# Side-chain requirements for a helical binder of the HigA antitoxin

An aspartate stands out at the chosen site on the HigA family addiction module antidote protein from Pseudomonadota, holding a negative charge beside a largely hydrophobic stretch of helix. A helical minibinder of 78 residues was edited against this surface. All structures and outcomes were model predictions, and experiments might show different effects on binding.

Target sequence: MDTHLHHPHPGAILREDVLPALGLTVTEAAAQLDVTRATLSRVLNGRAAVSPEMALRIEAWLGRDRGGDAGLWLRMQANFDRHAAELRLRDHPLRVMRAPEAVPA

Starting binder sequence: SSEKLRELIEEAAQLEPGDKPPEFELRRYYKLLRLKNEVRRMDPDDPSFEEEVERRFSRVVEQLIEIAEAQLEEQRRR

In silico complex, binder last:
């Protein structure tokens, strides 16, 4: 069974889980994160990645105890990007050669 | 009923810390926080209160199970 279902863009987690749980509009959340509404909206809609700066803003915003670990948000973004690339390359397999083995000392 | 709801919450709470990827715990936390806030805004004297709470809780549990299953399948591939 294929497993491409469940590495959502981390912006979708903010849009679908975090903001509704906190009762915040996009405008209110952007103000709390100290970014423009347009900047946050692009992340929420998967049009922009969660950058390292945005991940640090989320960490300060939620706190590590409430799921704000910046490393977590960056890893979720990397997982999304990896799976998106795998899907895009399904019809165009890479022809990358295996790296040679290291030469013993 | 209230007993069924309590049983579902207890089952979700028995997920061991560190046995699930951090994404799962993040989503569990906010999904349950949202449900708690929704229930707080409902009228507890409404005849359908318990049925509606149970329906919403069951939906959250189903969503979390889907996430956990997807993560388990990913582990097997790696």

The binder's second helix lay across the site, with Arg27 and Lys31 pairing with that aspartate, the target's Asp17. Its third helix reached the target's N-terminal loop. Every edit was made in the binder, and each variant was built on and compared with the running best.

## The central helix and Asp17 of the target

The first variant carried methionine in place of Tyr30, arginine in place of Glu73 and lysine in place of Arg77. Only Tyr30 had steady contacts, lying against the target's Asp17, Val18, Ala21, Leu62 and Arg66 and hydrogen bonding to the Arg66 backbone. Predicted binding was reduced. Methionine kept the other contacts but lost Arg66, suggesting a role for the tyrosine's ring and hydroxyl, although the edit was not tested alone.

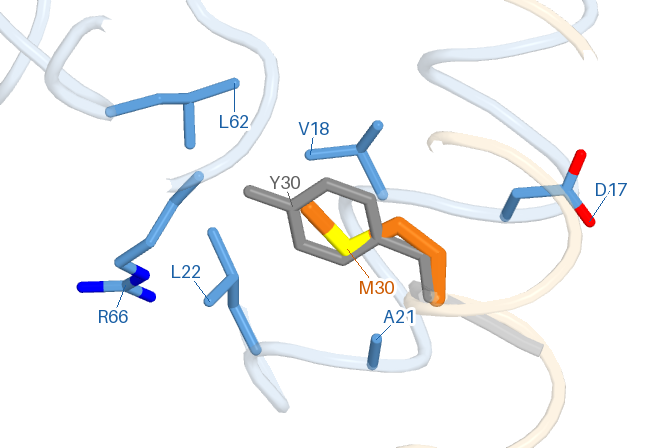
Methionine (orange) in place of Tyr30 (gray), with target residues including Val18, Leu62 and Arg66 in blue. Each close-up shows one of several predicted models, with close polar atoms joined by dashes; the text follows the consensus of the predictions, so the two can differ.

Next, glutamate in place of Tyr30 was paired with lysine in place of Arg34, which had rested on the target's Pro20 and Ala21. Computed binding fell steeply, and the model could not place the binder reliably. A carboxylate was probably ill suited to a greasy hollow bordered by the target's Asp17.

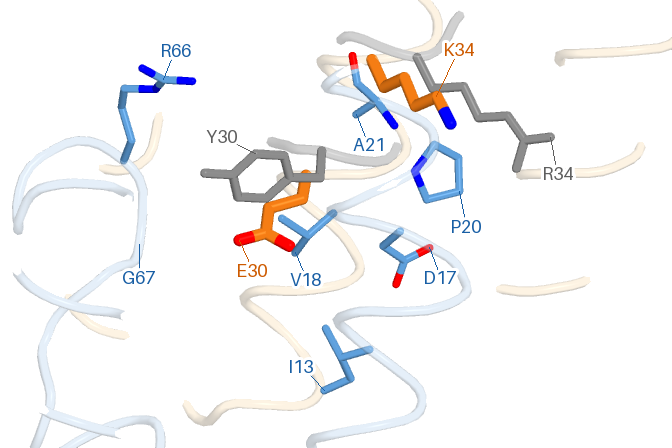
Glutamate in place of Tyr30 and lysine in place of Arg34, overlaid on the earlier pose near the target's Asp17, Pro20 and Ala21.

Another variant had arginine in place of Glu23, which touched the target's Ile13 and Met76, and tyrosine in place of Lys31, a salt-bridge partner of its Asp17. This was a far poorer predicted binder, with no dependable pose. Losing the ion pair or crowding the hydrophobic patch with arginine could each have contributed.

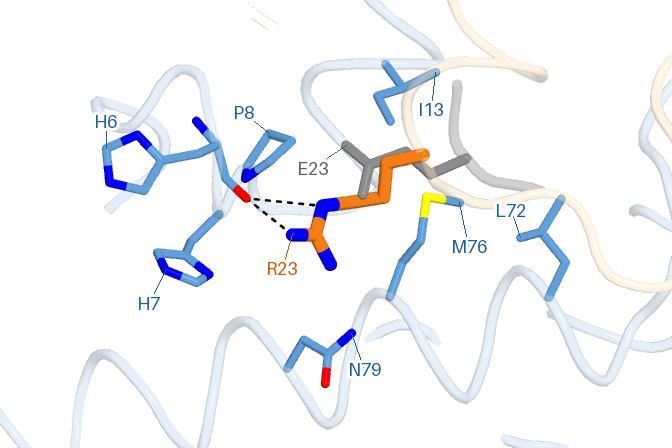
Arginine in place of Glu23, near the target's Ile13 and Met76.

Asparagine in place of Arg27 was tried alone. The arginine had lain against the target's Ile13 while pairing with its Asp17. The variant ranked worse. Asparagine only grazed Ile13, and although the binder's Arg34 took up a salt bridge with Asp17, position 27 appeared to need length, positive charge or both.

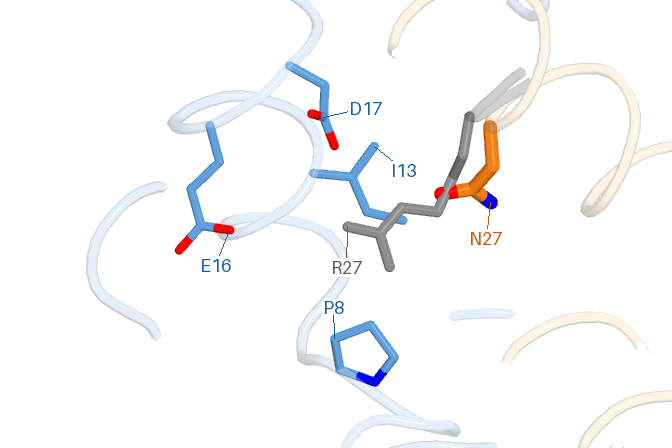
Asparagine in place of Arg27, beside the target's Ile13 and Asp17.

Asparagine in place of Lys31 came with serine in place of Glu74 and tyrosine in place of Arg77. The lysine had paired with the target's Asp17, Glu74 had brushed its His7, and Arg77 had no steady partner. By the model, this variant was less likely to bind. The pose shifted and Asn31 scarcely reached Asp17, so the missing salt bridge was a plausible cause, even though the binder's Arg27 gained one with the target's Glu16.

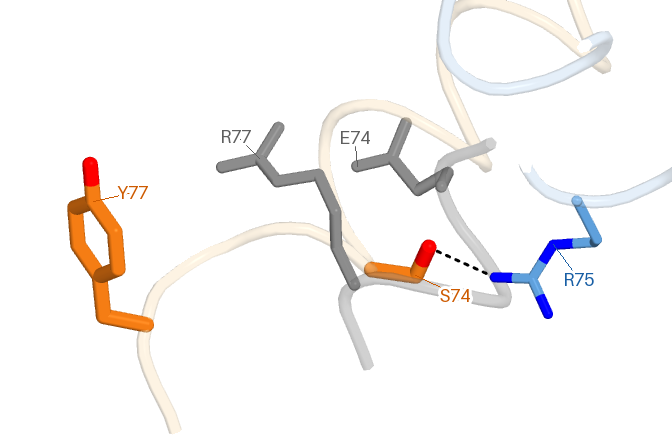
Serine in place of Glu74 and tyrosine in place of Arg77, near the target's Arg75, with the old binder overlaid on the new pose.

## The hydrophobic patch and the flanking loops

Lysine in place of Pro21, isoleucine in place of Glu23 and arginine in place of Tyr29 were introduced together. Pro21 had no steady contact, Glu23 touched the target's Ile13 and Met76, and Tyr29 leaned on its Arg66. Predicted binding was greatly improved, and this variant became the running best.

In a shifted pose, Ile23 sat against the target's Met76, while Arg29 kept the Arg66 contact and hydrogen bonded to the target's Asp65 backbone. Lys21 made no lasting contact, but the binder's Leu26, Arg27 and Ala70 gained the target's Ile13, Glu16 and Leu5, respectively. Removing a charge from the hydrophobic patch and adding a hydrogen bond may both have helped.

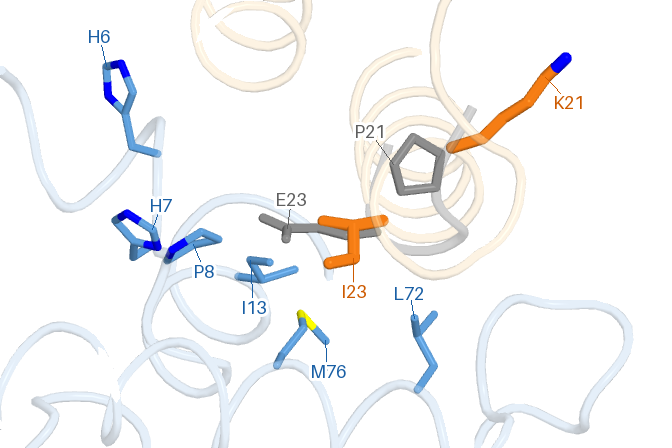
Isoleucine in place of Glu23 and lysine in place of Pro21, with the target's Ile13, Leu72 and Met76.

On the third helix, lysine in place of Glu69, which had no steady partner, accompanied phenylalanine in place of Gln71, then hydrogen bonded to the backbone of the target's Leu5 and His6. The variant ranked better, and both edits were carried forward. Phe71 only skimmed the target's Leu5, His6 and Pro8, and Lys69 made no steady contact. The binder's Lys20 gained a hydrogen bond to the His6 backbone, but the contacts offered no clear explanation.

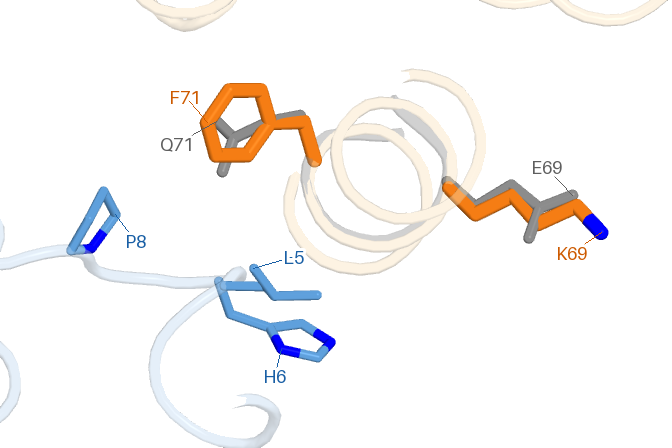
Phenylalanine in place of Gln71 and lysine in place of Glu69, with the target's Leu5, His6 and Pro8.

The next variant combined alanine in place of Lys21, phenylalanine in place of Tyr30 and arginine in place of Lys31. Lys21 had no steady contact, Tyr30 occupied its hollow and bonded to the target's Arg66 backbone, and Lys31 paired with the target's Asp17. Computed binding dropped sharply, leaving the pose uncertain. Phenylalanine lacks the hydroxyl that presumably made the backbone bond, but either companion edit might also have mattered.

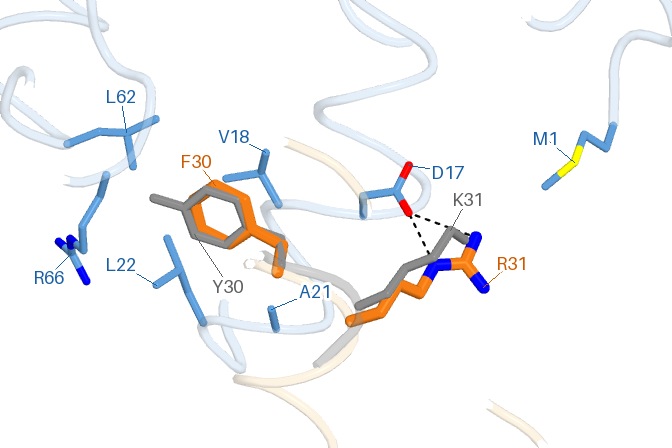
Phenylalanine in place of Tyr30 and arginine in place of Lys31, near the target's Asp17, Val18 and Arg66.

Glutamate in place of Leu33, lysine in place of Ala70 and glutamate in place of Arg78 followed. Leu33 had covered the target's Ala21, Ala70 had nestled against its Leu5 and His6, and Arg78 had sat near the like charge of its Arg82. The variant ranked far worse and yielded no trustworthy pose. Charging the two nonpolar contact positions probably outweighed any relief of repulsion at the tail.

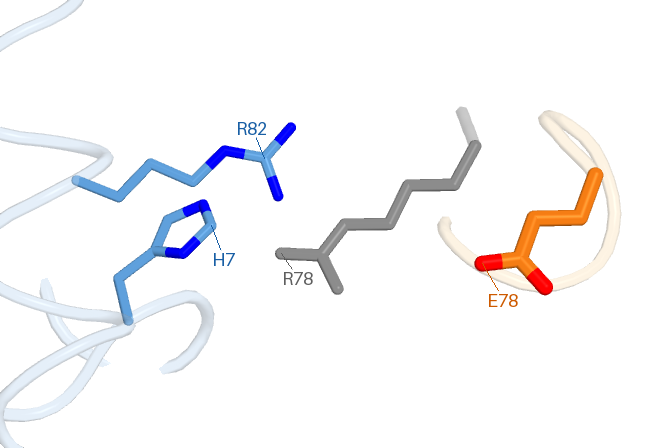
Glutamate in place of Arg78, overlaid on the earlier pose near the target's His7 and Arg82.

Glutamine in place of Arg29 altered the residue that bonded to the target's Asp65 backbone and touched its Arg66. Predicted binding was essentially unchanged, and arginine was retained. Glutamine reproduced both contacts, implying that a long hydrogen-bond donor sufficed without a positive charge.

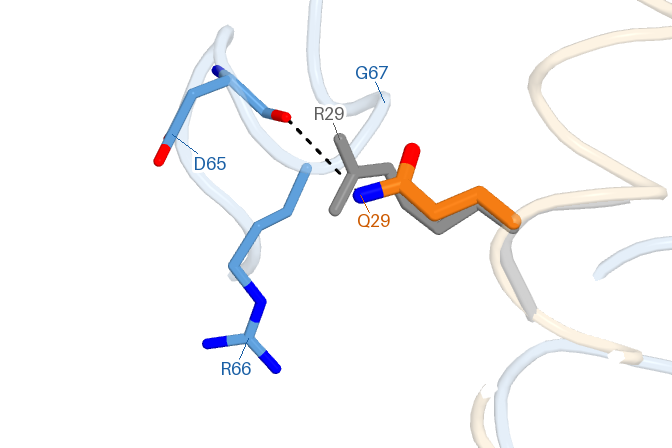
Glutamine in place of Arg29, beside the target's Asp65, Arg66 and Gly67.

Arginine in place of Lys31, the partner of the target's Asp17, was combined with tyrosine in place of Glu66, which lightly touched the target's Leu5. The result was much less likely to bind, by the model. Arg31 paired with both Glu16 and Asp17 of the target, and Tyr66 settled against Leu5. However, the binder's Leu26 lost the target's Met76, and its Glu73 lost a hydrogen bond that the running best made to the target's His6. The new contacts evidently did not compensate, and neither edit could be singled out.

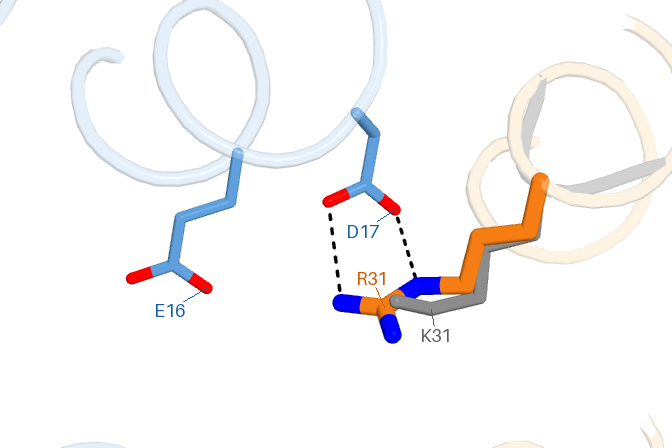
Arginine in place of Lys31, with the target's Glu16 and Asp17.

A further variant had alanine in place of Leu26, valine in place of Ala70 and aspartate in place of Glu73. Leu26 had sat among the target's Ile13, Gly67, Leu72, Trp73 and Met76, while Ala70 and Glu73 met its N-terminal loop around His6. Predicted binding was severely reduced, and no reliable complex emerged. Alanine would leave the hydrophobic pocket largely empty, perhaps compounded by the altered fit at the loop.

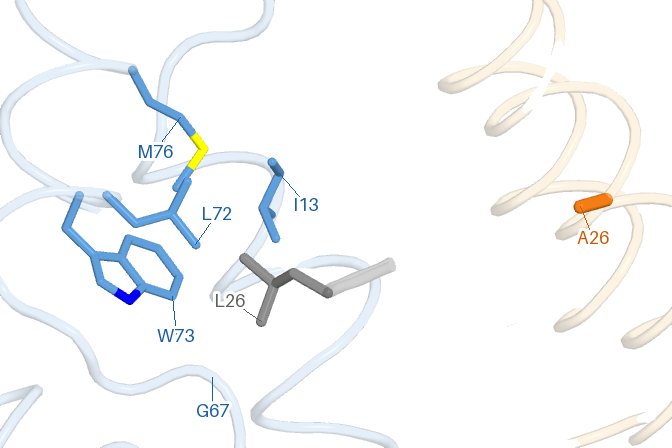
Alanine in place of Leu26, overlaid on the earlier pose among the target's Ile13, Leu72, Trp73 and Met76.

## The rim around Ala21 of the target

Leucine in place of Ala12, lysine in place of Leu33 and lysine in place of Arg40 were tested together. Only Leu33 had a steady contact, with the target's Ala21. This was a poorer predicted binder. Lys33 still touched Ala21, though a charged side chain may have covered it less favorably, and the binder's Glu73 lost its bond to the target's His6.

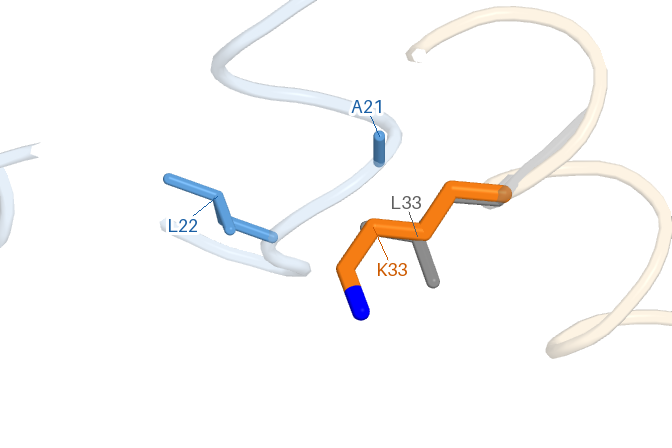
Lysine in place of Leu33, beside the target's Ala21 and Leu22.

Valine in place of Arg29, proline in place of Arg34 and lysine in place of Glu73 changed residues that had engaged the target's Asp65 and Arg66, its Pro20 and Ala21, and its His6, respectively. Computed binding went down substantially. Val29 and Lys73 had no steady partners, and Pro34 kept only Ala21. The binder's Asn37 also lost its hydrogen bond to the Ala21 backbone, possibly because proline distorted the helix.

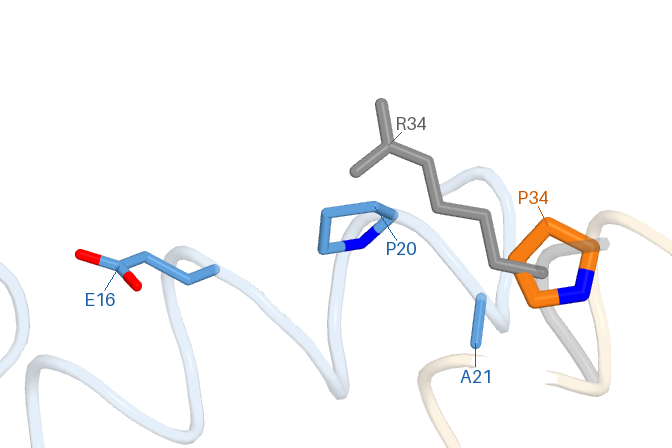
Proline in place of Arg34, near the target's Pro20 and Ala21.

## The edges of the interface

Glutamine in place of Glu66 neutralized a residue that just brushed the target's Leu5. The variant ranked about the same, and glutamate stayed. The faint contact persisted, suggesting that the charge mattered little.

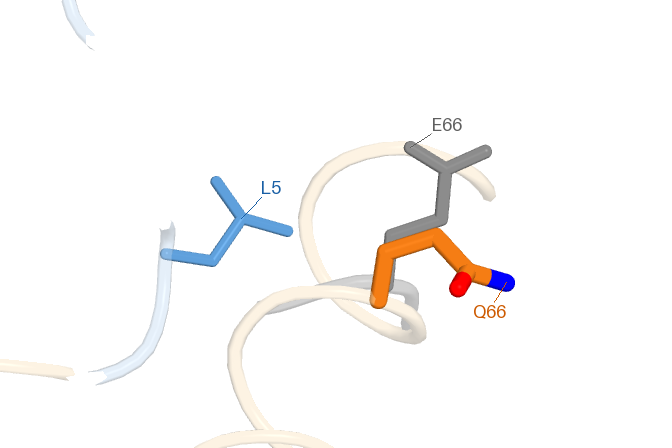
Glutamine in place of Glu66, near the target's Leu5.

Alanine in place of Pro22 changed a residue early in the second helix that only grazed the target's Leu72. This was a better predicted binder and became the running best. Ala22 rested against Leu72, as did the binder's Asp19, which also formed a salt bridge with the target's Arg75. Meanwhile, the binder's Leu26 gave up Leu72 and Met76, and its Lys20 lost the bond to the target's His6. Removing the rigid proline may have let this end of the helix settle more favorably.

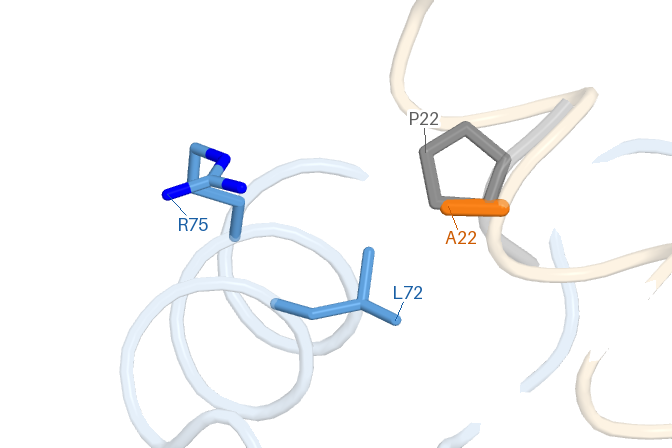
Alanine in place of Pro22, with the target's Leu72 and Arg75.

Asparagine in place of Glu66 shortened the side chain that skimmed the target's Leu5. Predicted binding was greatly reduced. Asn66 had no steady contact and the pose moved, costing the binder's Arg29 its bond to the target's Asp65 and its Tyr30 the packing against the target's Arg66. Since glutamine had been tolerated, shorter reach or asparagine's weaker helix preference seemed likelier causes than lost charge.

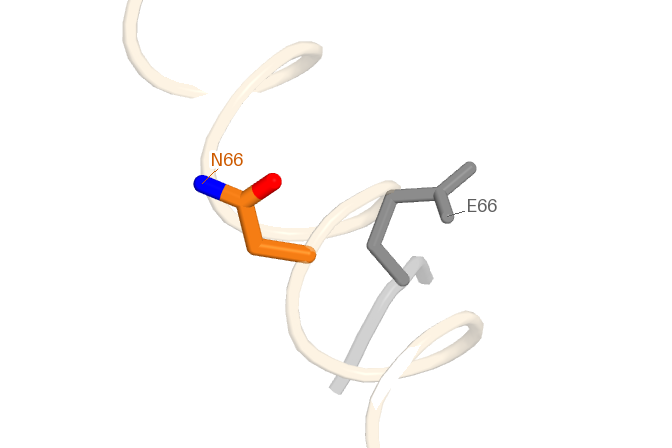
Asparagine in place of Glu66, with the old binder overlaid on the new pose and no target residue close enough to draw.

Tyrosine in place of Arg29, lysine in place of Arg40 and glutamine in place of Phe71 came next. Arg29 had engaged the target's Asp65 and Arg66, Arg40 had no steady partner, and Phe71 had skimmed the target's N-terminal loop. The variant ranked far worse. Tyr29 kept Arg66 but lost the Asp65 hydrogen bond, and although Gln71 touched the target's His6, the binder's Glu73 no longer bonded to it. Either loss may have contributed.

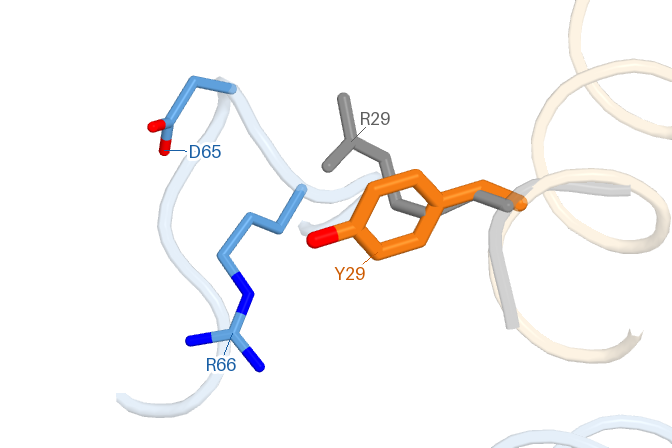
Tyrosine in place of Arg29, beside the target's Asp65 and Arg66.

Phenylalanine in place of Arg34, which lay over the target's Pro20 and Ala21, was paired with serine in place of Glu73, the hydrogen-bond partner of its His6. The model found this variant far less likely to bind and could not settle on a pose. A rigid ring may have fitted the rim poorly, and serine was probably too short to reach His6.

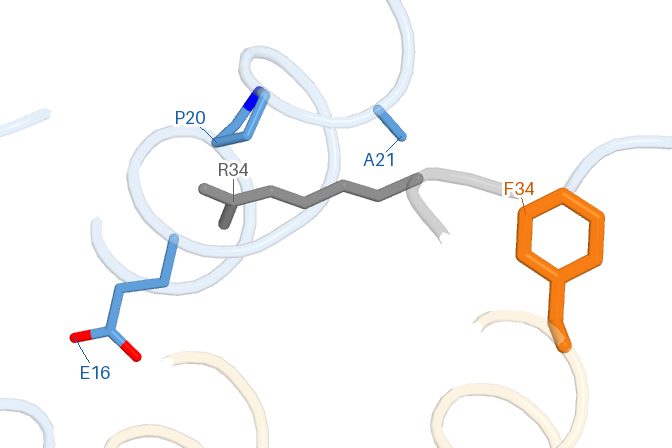
Phenylalanine in place of Arg34, overlaid on the earlier pose near the target's Glu16, Pro20 and Ala21.

## What the predictions favor

The overall best was the variant that introduced Ala22, which also carried Lys21, Ile23, Arg29, Lys69 and Phe71. It ranked far better than the starting design, and its interface was predicted with confidence.

Final binder sequence: SSEKLRELIEEAAQLEPGDKKAIFELRRRYKLLRLKNEVRRMDPDDPSFEEEVERRFSRVVEQLIEIAKAFLEEQRRR

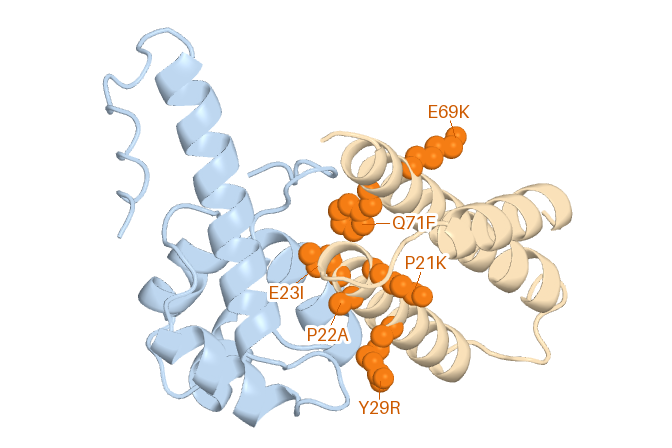
The final complex, with the target in pale blue, the binder in pale orange and side chains that differed from the start as orange spheres.

The predictions favored an interface carried by the binder's second helix, although many preferences rested on combined edits. Its nonpolar center needed Leu26 against the target's Ile13 and Trp73, Ile23 against its Met76, and Tyr30 both filling the hollow at its Val18 and Leu62 and bonding to its Arg66 backbone. The target's acidic Glu16 and Asp17 were best met by Arg27, with Lys31 also at Asp17. Position 29 suited a long, flexible donor, arginine or glutamine, for the target's Asp65 backbone.

At the margins, the model favored alanine over proline at position 22, with Asp19 pairing with the target's Arg75, and retained Leu33, Arg34 and Asn37 around the target's Ala21. On the third helix, a small Ala70 and the hydrogen-bonding Glu73 and Glu74 met the target's histidine-rich loop. The predictions argued against charges at nonpolar contacts, shortened side chains at positions 26, 27 and 31, any tested replacement of Tyr30 or Lys31, proline within the contact helix, and asparagine at position 66.